User: I'm looking at a site that sets a mixed chemical problem. One side is a helix with greasy and aromatic side chains, the other a strand offering backbone hydrogen-bonding groups, and charged residues sit close by. A binder has to cover the first, pair with the second and match the charges. The target is a pyridoxine 5'-phosphate oxidase dimerisation C-terminal domain-containing protein from Spongiibacter, possibly one domain of it. The binder is a nanobody. Each chain is numbered sequentially.

Target sequence: MYSILSRAKVKHLWSGRLGEESTMGHTARQKTGRTAMIAQHDKPLQALREHYQQAMTEGDAAAKTCTLATVENGELSLRTLVLRELAERGPVIFINDSSPKWRALMTGGHSELLLFWPSQMRQYRLRGAWQLLEEDEMRRHWQHKPDGSKWLDHYYAQCQPQSSELADEDDLAAGIDDLRRAHTADDIPFSPNARGLRLQVDWLEHWSASPDGLHRRYRYQRDRAGQWRHQCLVP

Starting nanobody, the first parent sequence: QVQLQESGGGLVQAGGSLRLSCAASGNIDDIQYSGWYRQAPGKEREFVAGIVEDVPFYADSVKGRFTISRDNAKNTVYLQMNSLKPEDTAVYYCAARLLSESSLYWGQGTQVTVSS

Computed backbone of the complex, before any changes:
Amino acid sequence: MYSILSRAKVKHLWSGRLGEESTMGHTARQKTGRTAMIAQHDKPLQALREHYQQAMTEGDAAAKTCTLATVENGELSLRTLVLRELAERGPVIFINDSSPKWRALMTGGHSELLLFWPSQMRQYRLRGAWQLLEEDEMRRHWQHKPDGSKWLDHYYAQCQPQSSELADEDDLAAGIDDLRRAHTADDIPFSPNARGLRLQVDWLEHWSASPDGLHRRYRYQRDRAGQWRHQCLVP
Amino acid sequence: QVQLQESGGGLVQAGGSLRLSCAASGNIDDIQYSGWYRQAPGKEREFVAGIVEDVPFYADSVKGRFTISRDNAKNTVYLQMNSLKPEDTAVYYCAARLLSESSLYWGQGTQVTVSS
């Protein structure tokens, strides 16, 4: 159901939308939408961050996660990850270095990060180079990580690697309980095996629903001079 | 940019050992990832071993037999290959990826031949 906007917004009003409408004000909305799209084309990463902030402000739970696609040995894998940050320097995820996806990203395999925000009916696909976070930045993110996730990182390091087989489904809870009992300090210590990665985005696609039914799809690629070029794509 | 030069290949009997070296020059402070790959005749180049911030990782086929290590003072990455098998016969390539780059830089390769 794409009833995110009120029926009054069915007048095809969209601060980034393009289209023709027979009601009063169509020309102004088209000009405003065209101006917003021109600004988006010049600075697509800034537009991405602004749409992200809107999703967070609107309480869109999907804004807290992302989907990562990786390829290893010709085999495609997808999974949902927590999106730890989406700021000026690019999106941040954490991956345990015991996982197959760590190997895929580090060895130069193809990857793509997908963001979808139902509150806006908006999708972003991102590609680029992955860069390891520095230790001080990893420790800062660790401070904000939920306790359950911190214990999982220690379980991966001390008990079983991520994605390995559990002989009994109760072994995970038991192993975490053992780790908790062996640890009596107030804080869960930093686990360096939980690696932070930042995507240096140089390619992205932006898809958005439009009230006029003509959905918009744009592709952006950064050239060697650092300028963004765009293409309008058939949706 | 980096330049990579492999050495240490050769002929060895099954069960033997070899140590490959990969010397790096150029923008070596920007290297984020170093690795070894191999290509047997008629096959695609495949991953063998890699190292990131002194944490090594390996392909399943070589785990326990091969060890990757790095000497930062010499800007050199090593592959110690033990318990060699005829199926390890290949041209071995050194690779590196620089900070904020998605493509690998490649060495010219060194032949390893394991006779039965």

What kind of evidence do we have?

Reply: Only computation: structures and binding effects alike are model predictions, and nothing here was measured in an experiment. The starting nanobody has no modelled pose clear enough to show its contacts.

User: Start with Y to D at position 33 in CDR1 and E to M at position 101 in CDR3. The old contacts can't be read. True or false: this pair would cost the binder some of its binding to the target.

Reply: True; some binding is predicted to be lost, so the parent sequence stays. The mutant has no reliable pose either, so contacts can't explain the result or divide it between the two mutations.

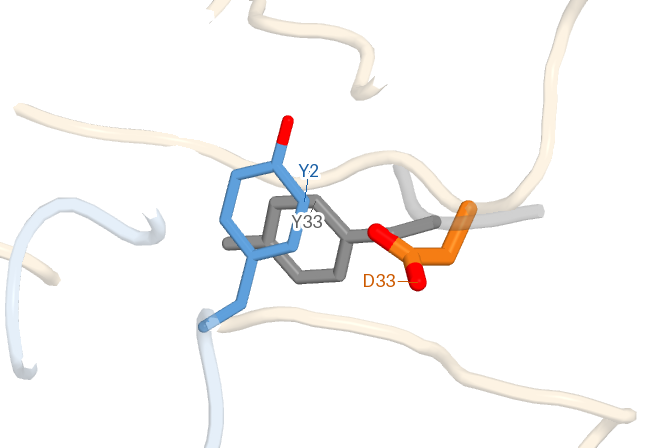
Y to D at position 33, with the old binder laid onto the new pose: old side chain gray, new one orange, target residue Y2 blue. Each close-up shows one of several predicted models, with close polar atoms joined by dashes; the text follows the consensus of the predictions, so the two can differ.

User: Next, E to R at position 53 in CDR2, with S to T at position 100 in CDR3. Again, the parent shows no dependable contacts. Does this pair confer improved recognition of the target?

Reply: Yes, recognition is predicted to improve, and this mutant becomes the parent sequence. R53's side chain hydrogen-bonds to the backbone of target L132 and L133, lies against L132 and E134, and forms a salt bridge with E134. T100 rests against target Q200. A positive charge facing E134 probably helps where a negative one would be repelled, though the pair doesn't isolate it.

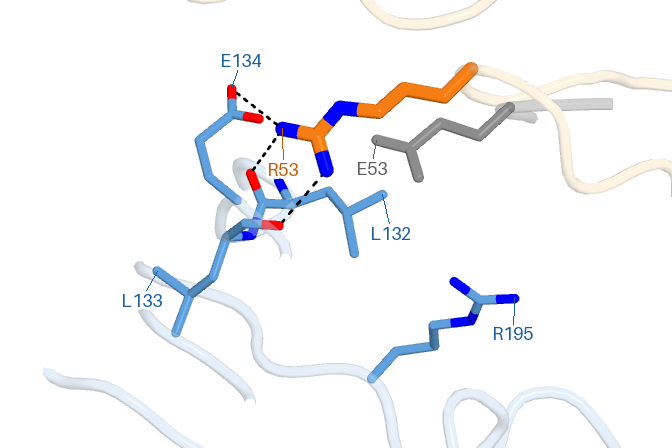
E to R at position 53, beside target residues L132, L133, E134 and R195.

User: Now L to I at position 99 and S to T at position 102, both in CDR3. L99 makes a backbone hydrogen bond to target Q131, while S102 has only slight contact with G108, G128 and A129. Does the pair reduce binding to the target?

Reply: No, it is predicted to increase it, and the mutant is the new parent sequence. I99 keeps the backbone hydrogen bond and also rests against Q131. T102 now makes a firmer contact with A129, perhaps because threonine brings a methyl group that serine lacks. The two gains can't be separated.

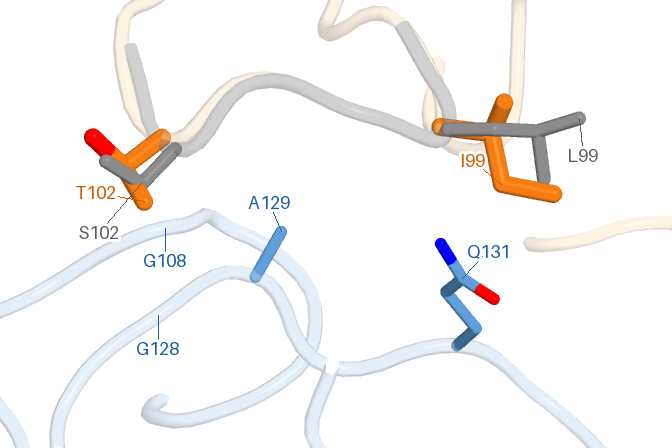
L to I at position 99 and S to T at position 102, with target residues G108, G128, A129 and Q131.

User: Suppose the parent sequence acquires I to Y at position 99 and T to I at position 102. I99 holds Q131 as you described, and T102 sits on A129. Which direction would binding move?

Reply: Downward, most likely, and by a large margin in the predictions. The parent sequence stays. The mutant has no trustworthy pose, so its new contacts are unknown. Tyrosine is much bulkier than isoleucine and may not fit at 99, but T102I could share the blame.

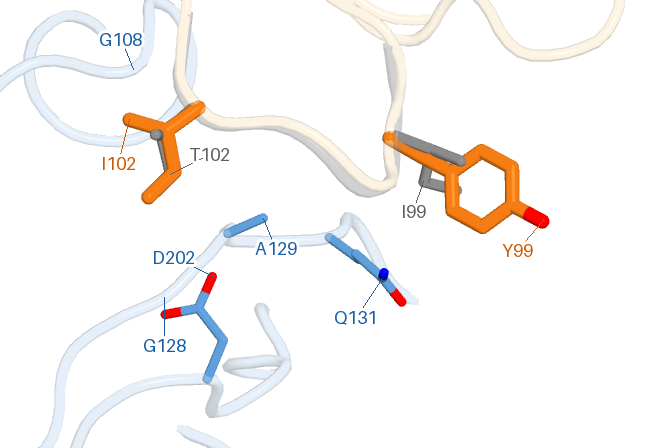
T to I at position 102 and I to Y at position 99, laid onto the earlier design's pose, with target residues G108, G128, A129, Q131 and D202.

User: Take Q to L at position 32 in CDR1 and T to S at position 100. Q32's side chain hydrogen-bonds to the backbone of target W130 and L132 and lies against Q131. T100 only grazes A129, Q131 and Q200. Is the pair an upgrade over the parent sequence for binding?

Reply: No, it's a large predicted downgrade, and the parent sequence is kept. No reliable pose emerges for the mutant. Leucine's side chain can't form hydrogen bonds, which is a likely reason, although T100S came along with it.

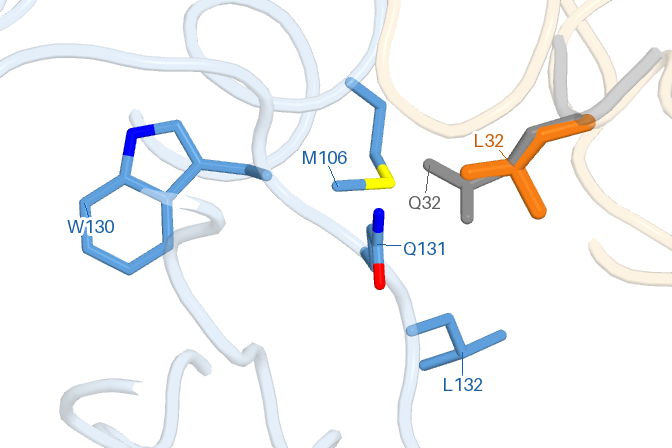
Q to L at position 32, laid onto the earlier design's pose, with target residues M106, W130, Q131 and L132.

User: What about I to T at position 28 and Y to F at position 33, both in CDR1? I28 has no steady contact with the target; Y33 lies against M106 and T107. Does the pair render the binder less effective at binding the target?

Reply: No, more effective, by prediction, and this mutant becomes the parent sequence. T28 still has no steady contact, and F33 covers the same two residues as before. The contacts therefore don't explain the gain. Losing the polar hydroxyl beside M106 may help, but that is only an inference.

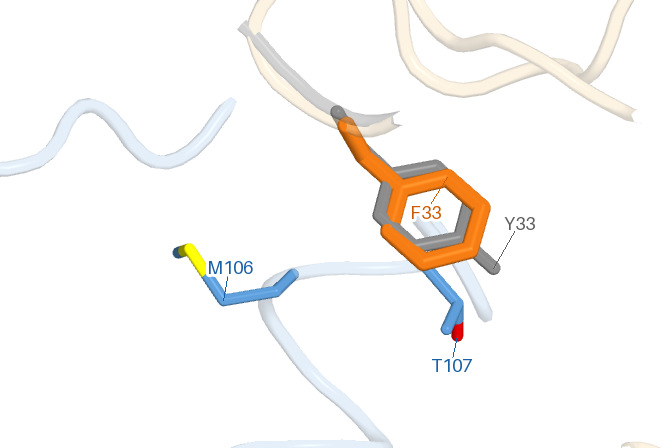
Y to F at position 33, with target residues M106 and T107.

User: True or false: V to M at position 52 in CDR2, together with I to S at position 99, would cost the binder some of its binding. V52 sits against target W102 and M106, and I99 against Q131.

Reply: True; a large loss of binding is predicted, and the parent sequence stands. The mutant's pose is too uncertain to read. Serine gives up most of isoleucine's nonpolar surface, which may contribute, but the share owed to M52 is unknown.

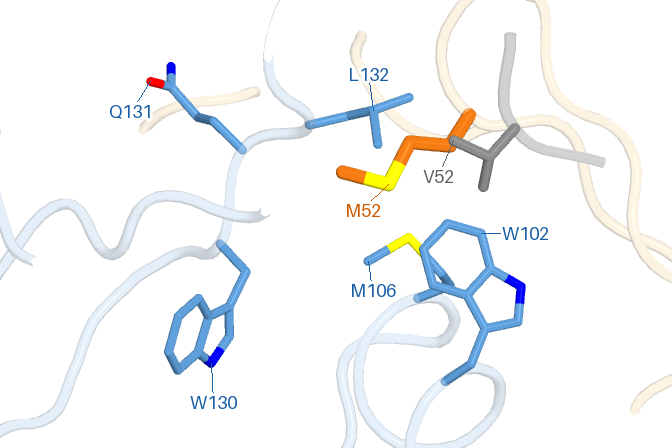
V to M at position 52, with target residues W102, M106, W130, Q131 and L132.

User: Now R to E at position 53 with V to I at position 55, both in CDR2. R53 has its backbone hydrogen bonds to L132 and L133, its contact with L132 and its salt bridge to E134. V55 touches D97 and W102. Does this pair confer improved recognition?

Reply: No, recognition is predicted to worsen greatly, so the parent sequence remains. E53 keeps only its contact with L132, and I55 now touches W102 and R195. Q32 also loses its hydrogen bonds to W130 and L132 and its contact with Q131. Repulsion between E53 and the target's E134 is a likely cause; I55's own effect is hidden by the pairing.

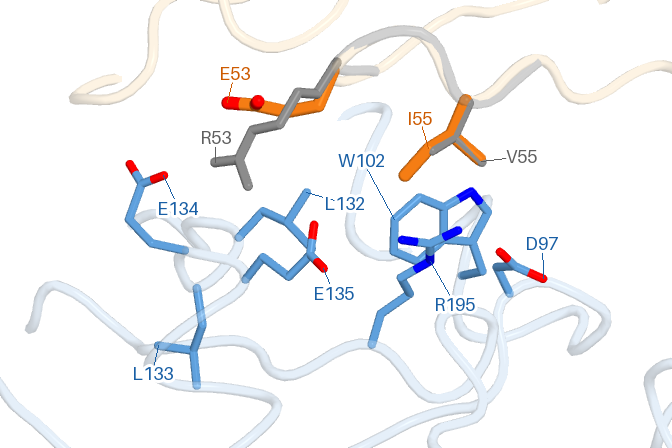
V to I at position 55 and R to E at position 53, with target residues D97, W102, L132, L133, E134, E135 and R195.

User: Try R to K at position 97 and T to D at position 100, both in CDR3. R97's side chain hydrogen-bonds to the backbone of target M106 and W130, and T100 still only grazes A129, Q131 and Q200. Does the pair reduce binding?

Reply: Yes, a plain reduction is predicted, and the parent sequence is unchanged. K97 lies against T107 and G108 without those hydrogen bonds, and D100 has slight contact with A129 and Q131. Elsewhere, F57 gains contact with T107 and Y58 a backbone hydrogen bond to R103, while V55 loses W102. Charge alone probably doesn't replace what arginine does at 97, though T100D may matter too.

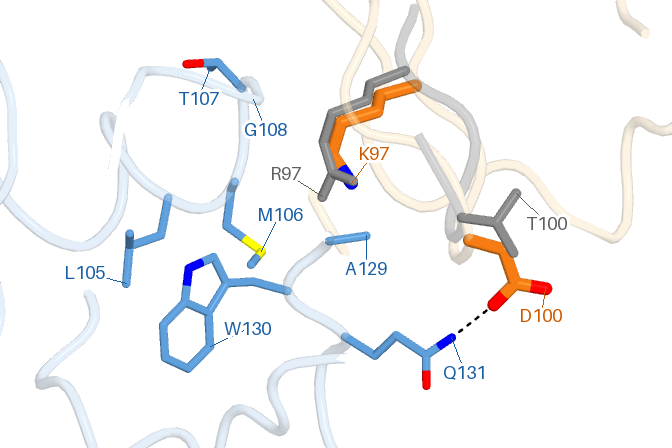
R to K at position 97 and T to D at position 100, with target residues L105, M106, T107, G108, A129, W130 and Q131.

User: Suppose the parent sequence acquires just V to I at position 55. V55 touches target D97 and W102. Which direction would binding move?

Reply: Upward, most likely, and the mutant becomes the parent sequence. I55 lies against W102 and R195 instead of W102 and D97. As the only mutation, it earns the predicted gain itself, probably through its larger nonpolar surface.

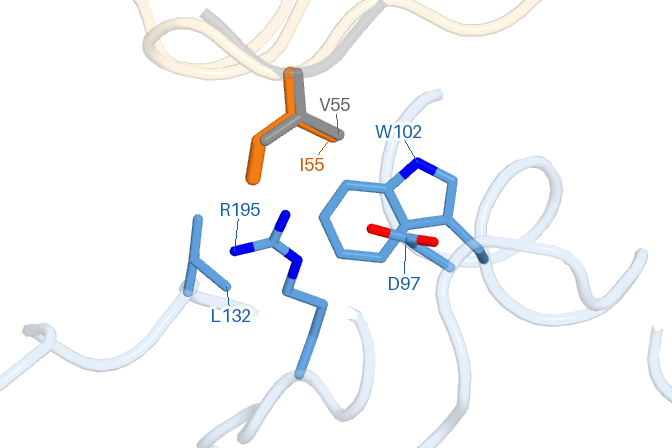
V to I at position 55, with target residues D97, W102, L132 and R195.

User: Is F to Y at position 33, combined with R to H at position 97, an upgrade over the parent sequence? F33 covers M106 and T107, and R97 hydrogen-bonds to the backbone of M106 and W130.

Reply: No, it's a large predicted downgrade; the parent sequence stays. Y33 touches the same residues, but H97 keeps only the hydrogen bond to M106. V52 loses W102, I99 its backbone hydrogen bond to Q131, and T102 its contact with G128, while F57 gains T107. Histidine's smaller reach is a plausible reason, but the return to tyrosine isn't ruled out.

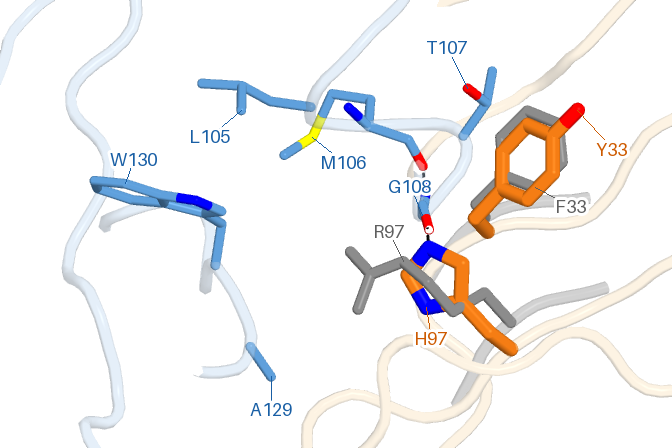
R to H at position 97 and F to Y at position 33, with target residues L105, M106, T107, G108, A129 and W130.

User: Does R to Y at position 53, on its own, render the binder less effective? R53 still has its hydrogen bonds to L132 and L133, its contacts with L132 and E134, and the salt bridge.

Reply: Yes, much less effective, according to the predictions, and the parent sequence is retained. Y53 touches only L132, and Q32 loses its hydrogen bond to L132's backbone. Tyrosine has no positive charge to offer E134, and here no second mutation clouds the result.

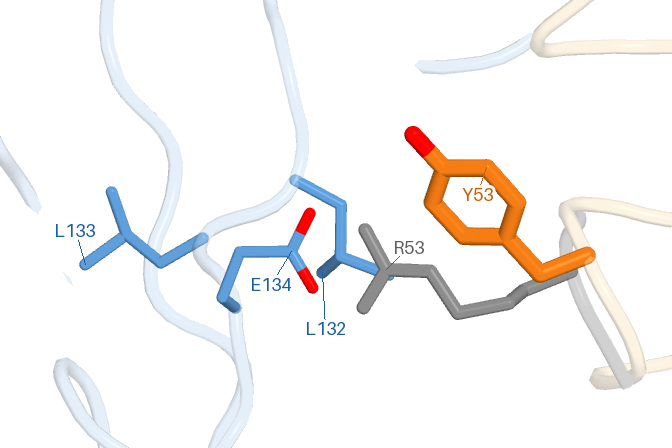
R to Y at position 53, with target residues L132, L133 and E134.

User: True or false: I to L at position 55 plus I to E at position 99 would cost the binder some binding. I55 touches W102 and R195; I99 touches Q131 and makes the backbone hydrogen bond to it.

Reply: True; a plain loss is predicted, and the parent sequence stays. L55 touches D97 and W102, while E99 still touches Q131 but loses the backbone hydrogen bond. Putting a charge in place of a nonpolar side chain at 99 may be the larger fault, but the pair can't settle that.

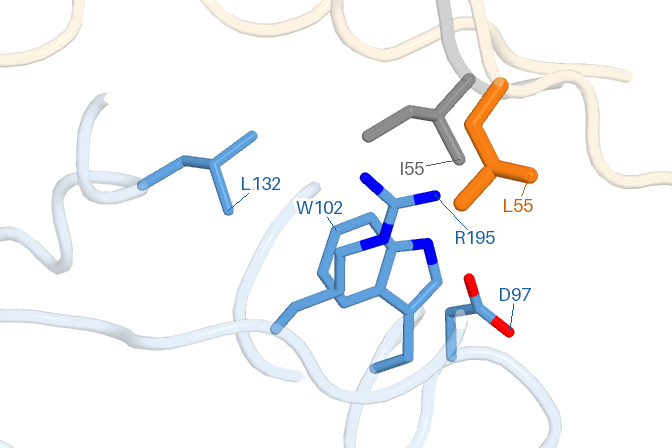
I to L at position 55, with target residues D97, W102, L132 and R195.

User: And V to Y at position 52 with I to E at position 55? V52 sits against W102 and M106, I55 against W102 and R195. Does the pair confer improved recognition?

Reply: No, recognition is predicted to worsen greatly, and the parent sequence is kept. The mutant has no dependable pose. A charged glutamate is a poor substitute for isoleucine beside W102, which may be part of the reason, along with the bulk of Y52.

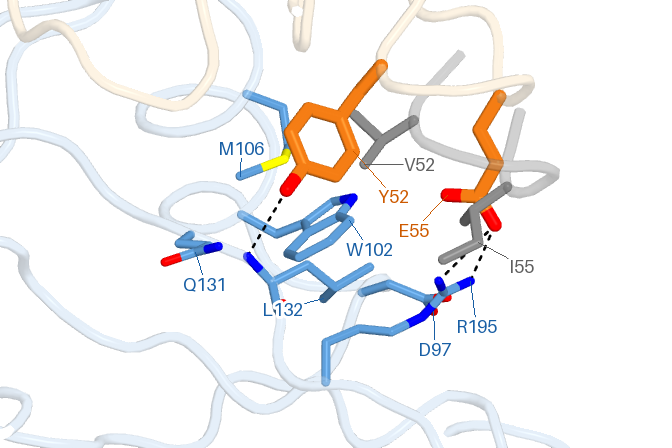
V to Y at position 52 and I to E at position 55, with target residues D97, W102, M106, Q131, L132 and R195.

User: So which sequence comes out best overall?

Reply: The one that gained I55, predicted to bind far better than the starting nanobody, with a confidently modelled interface.

Best nanobody sequence: QVQLQESGGGLVQAGGSLRLSCAASGNTDDIQFSGWYRQAPGKEREFVAGIVRDIPFYADSVKGRFTISRDNAKNTVYLQMNSLKPEDTAVYYCAARLITETSLYWGQGTQVTVSS

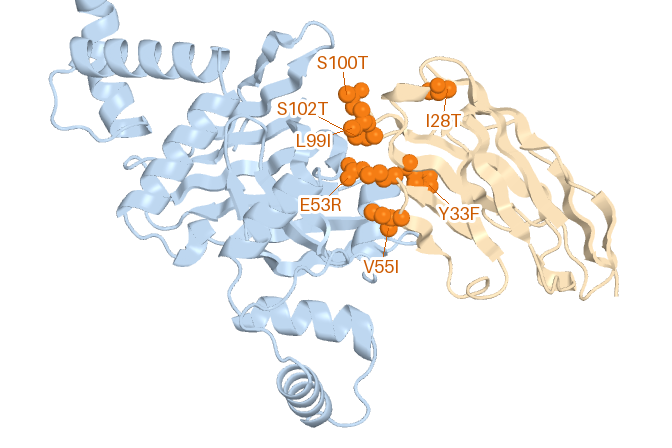
The whole complex, target pale blue and binder pale orange, with side chains that differ from the start shown as orange spheres.

User: What does this target want from a binder, then?

Reply: The predictions favor arginine at 53 most clearly, to meet E134 and the backbone of L132 and L133. Glutamate and tyrosine both do badly there, and tyrosine was tested alone. They also favor isoleucine at 55 against W102 and R195: its gain over valine is isolated, while leucine and glutamate lose only in pairs.

The other lessons rest on paired mutations, so hold them more loosely. Keep hydrogen-bonding side chains at Q32 and R97 for the strand and helix backbone; lysine and histidine don't replace that arginine well. Keep compact, nonpolar V52 on W102 and M106, and an aromatic at 33 over M106 and T107, with phenylalanine favored over tyrosine. At 99, isoleucine suits Q131 better than tyrosine, serine or glutamate, and at 102 a small threonine suits G128 and A129. F47 and F57 also cover the helix, but no mutation tested them. Position 100 touches the target too lightly for a firm rule.

Above all, avoid negative charge facing E134, and be wary of bulky or charged replacements where small nonpolar side chains already fit.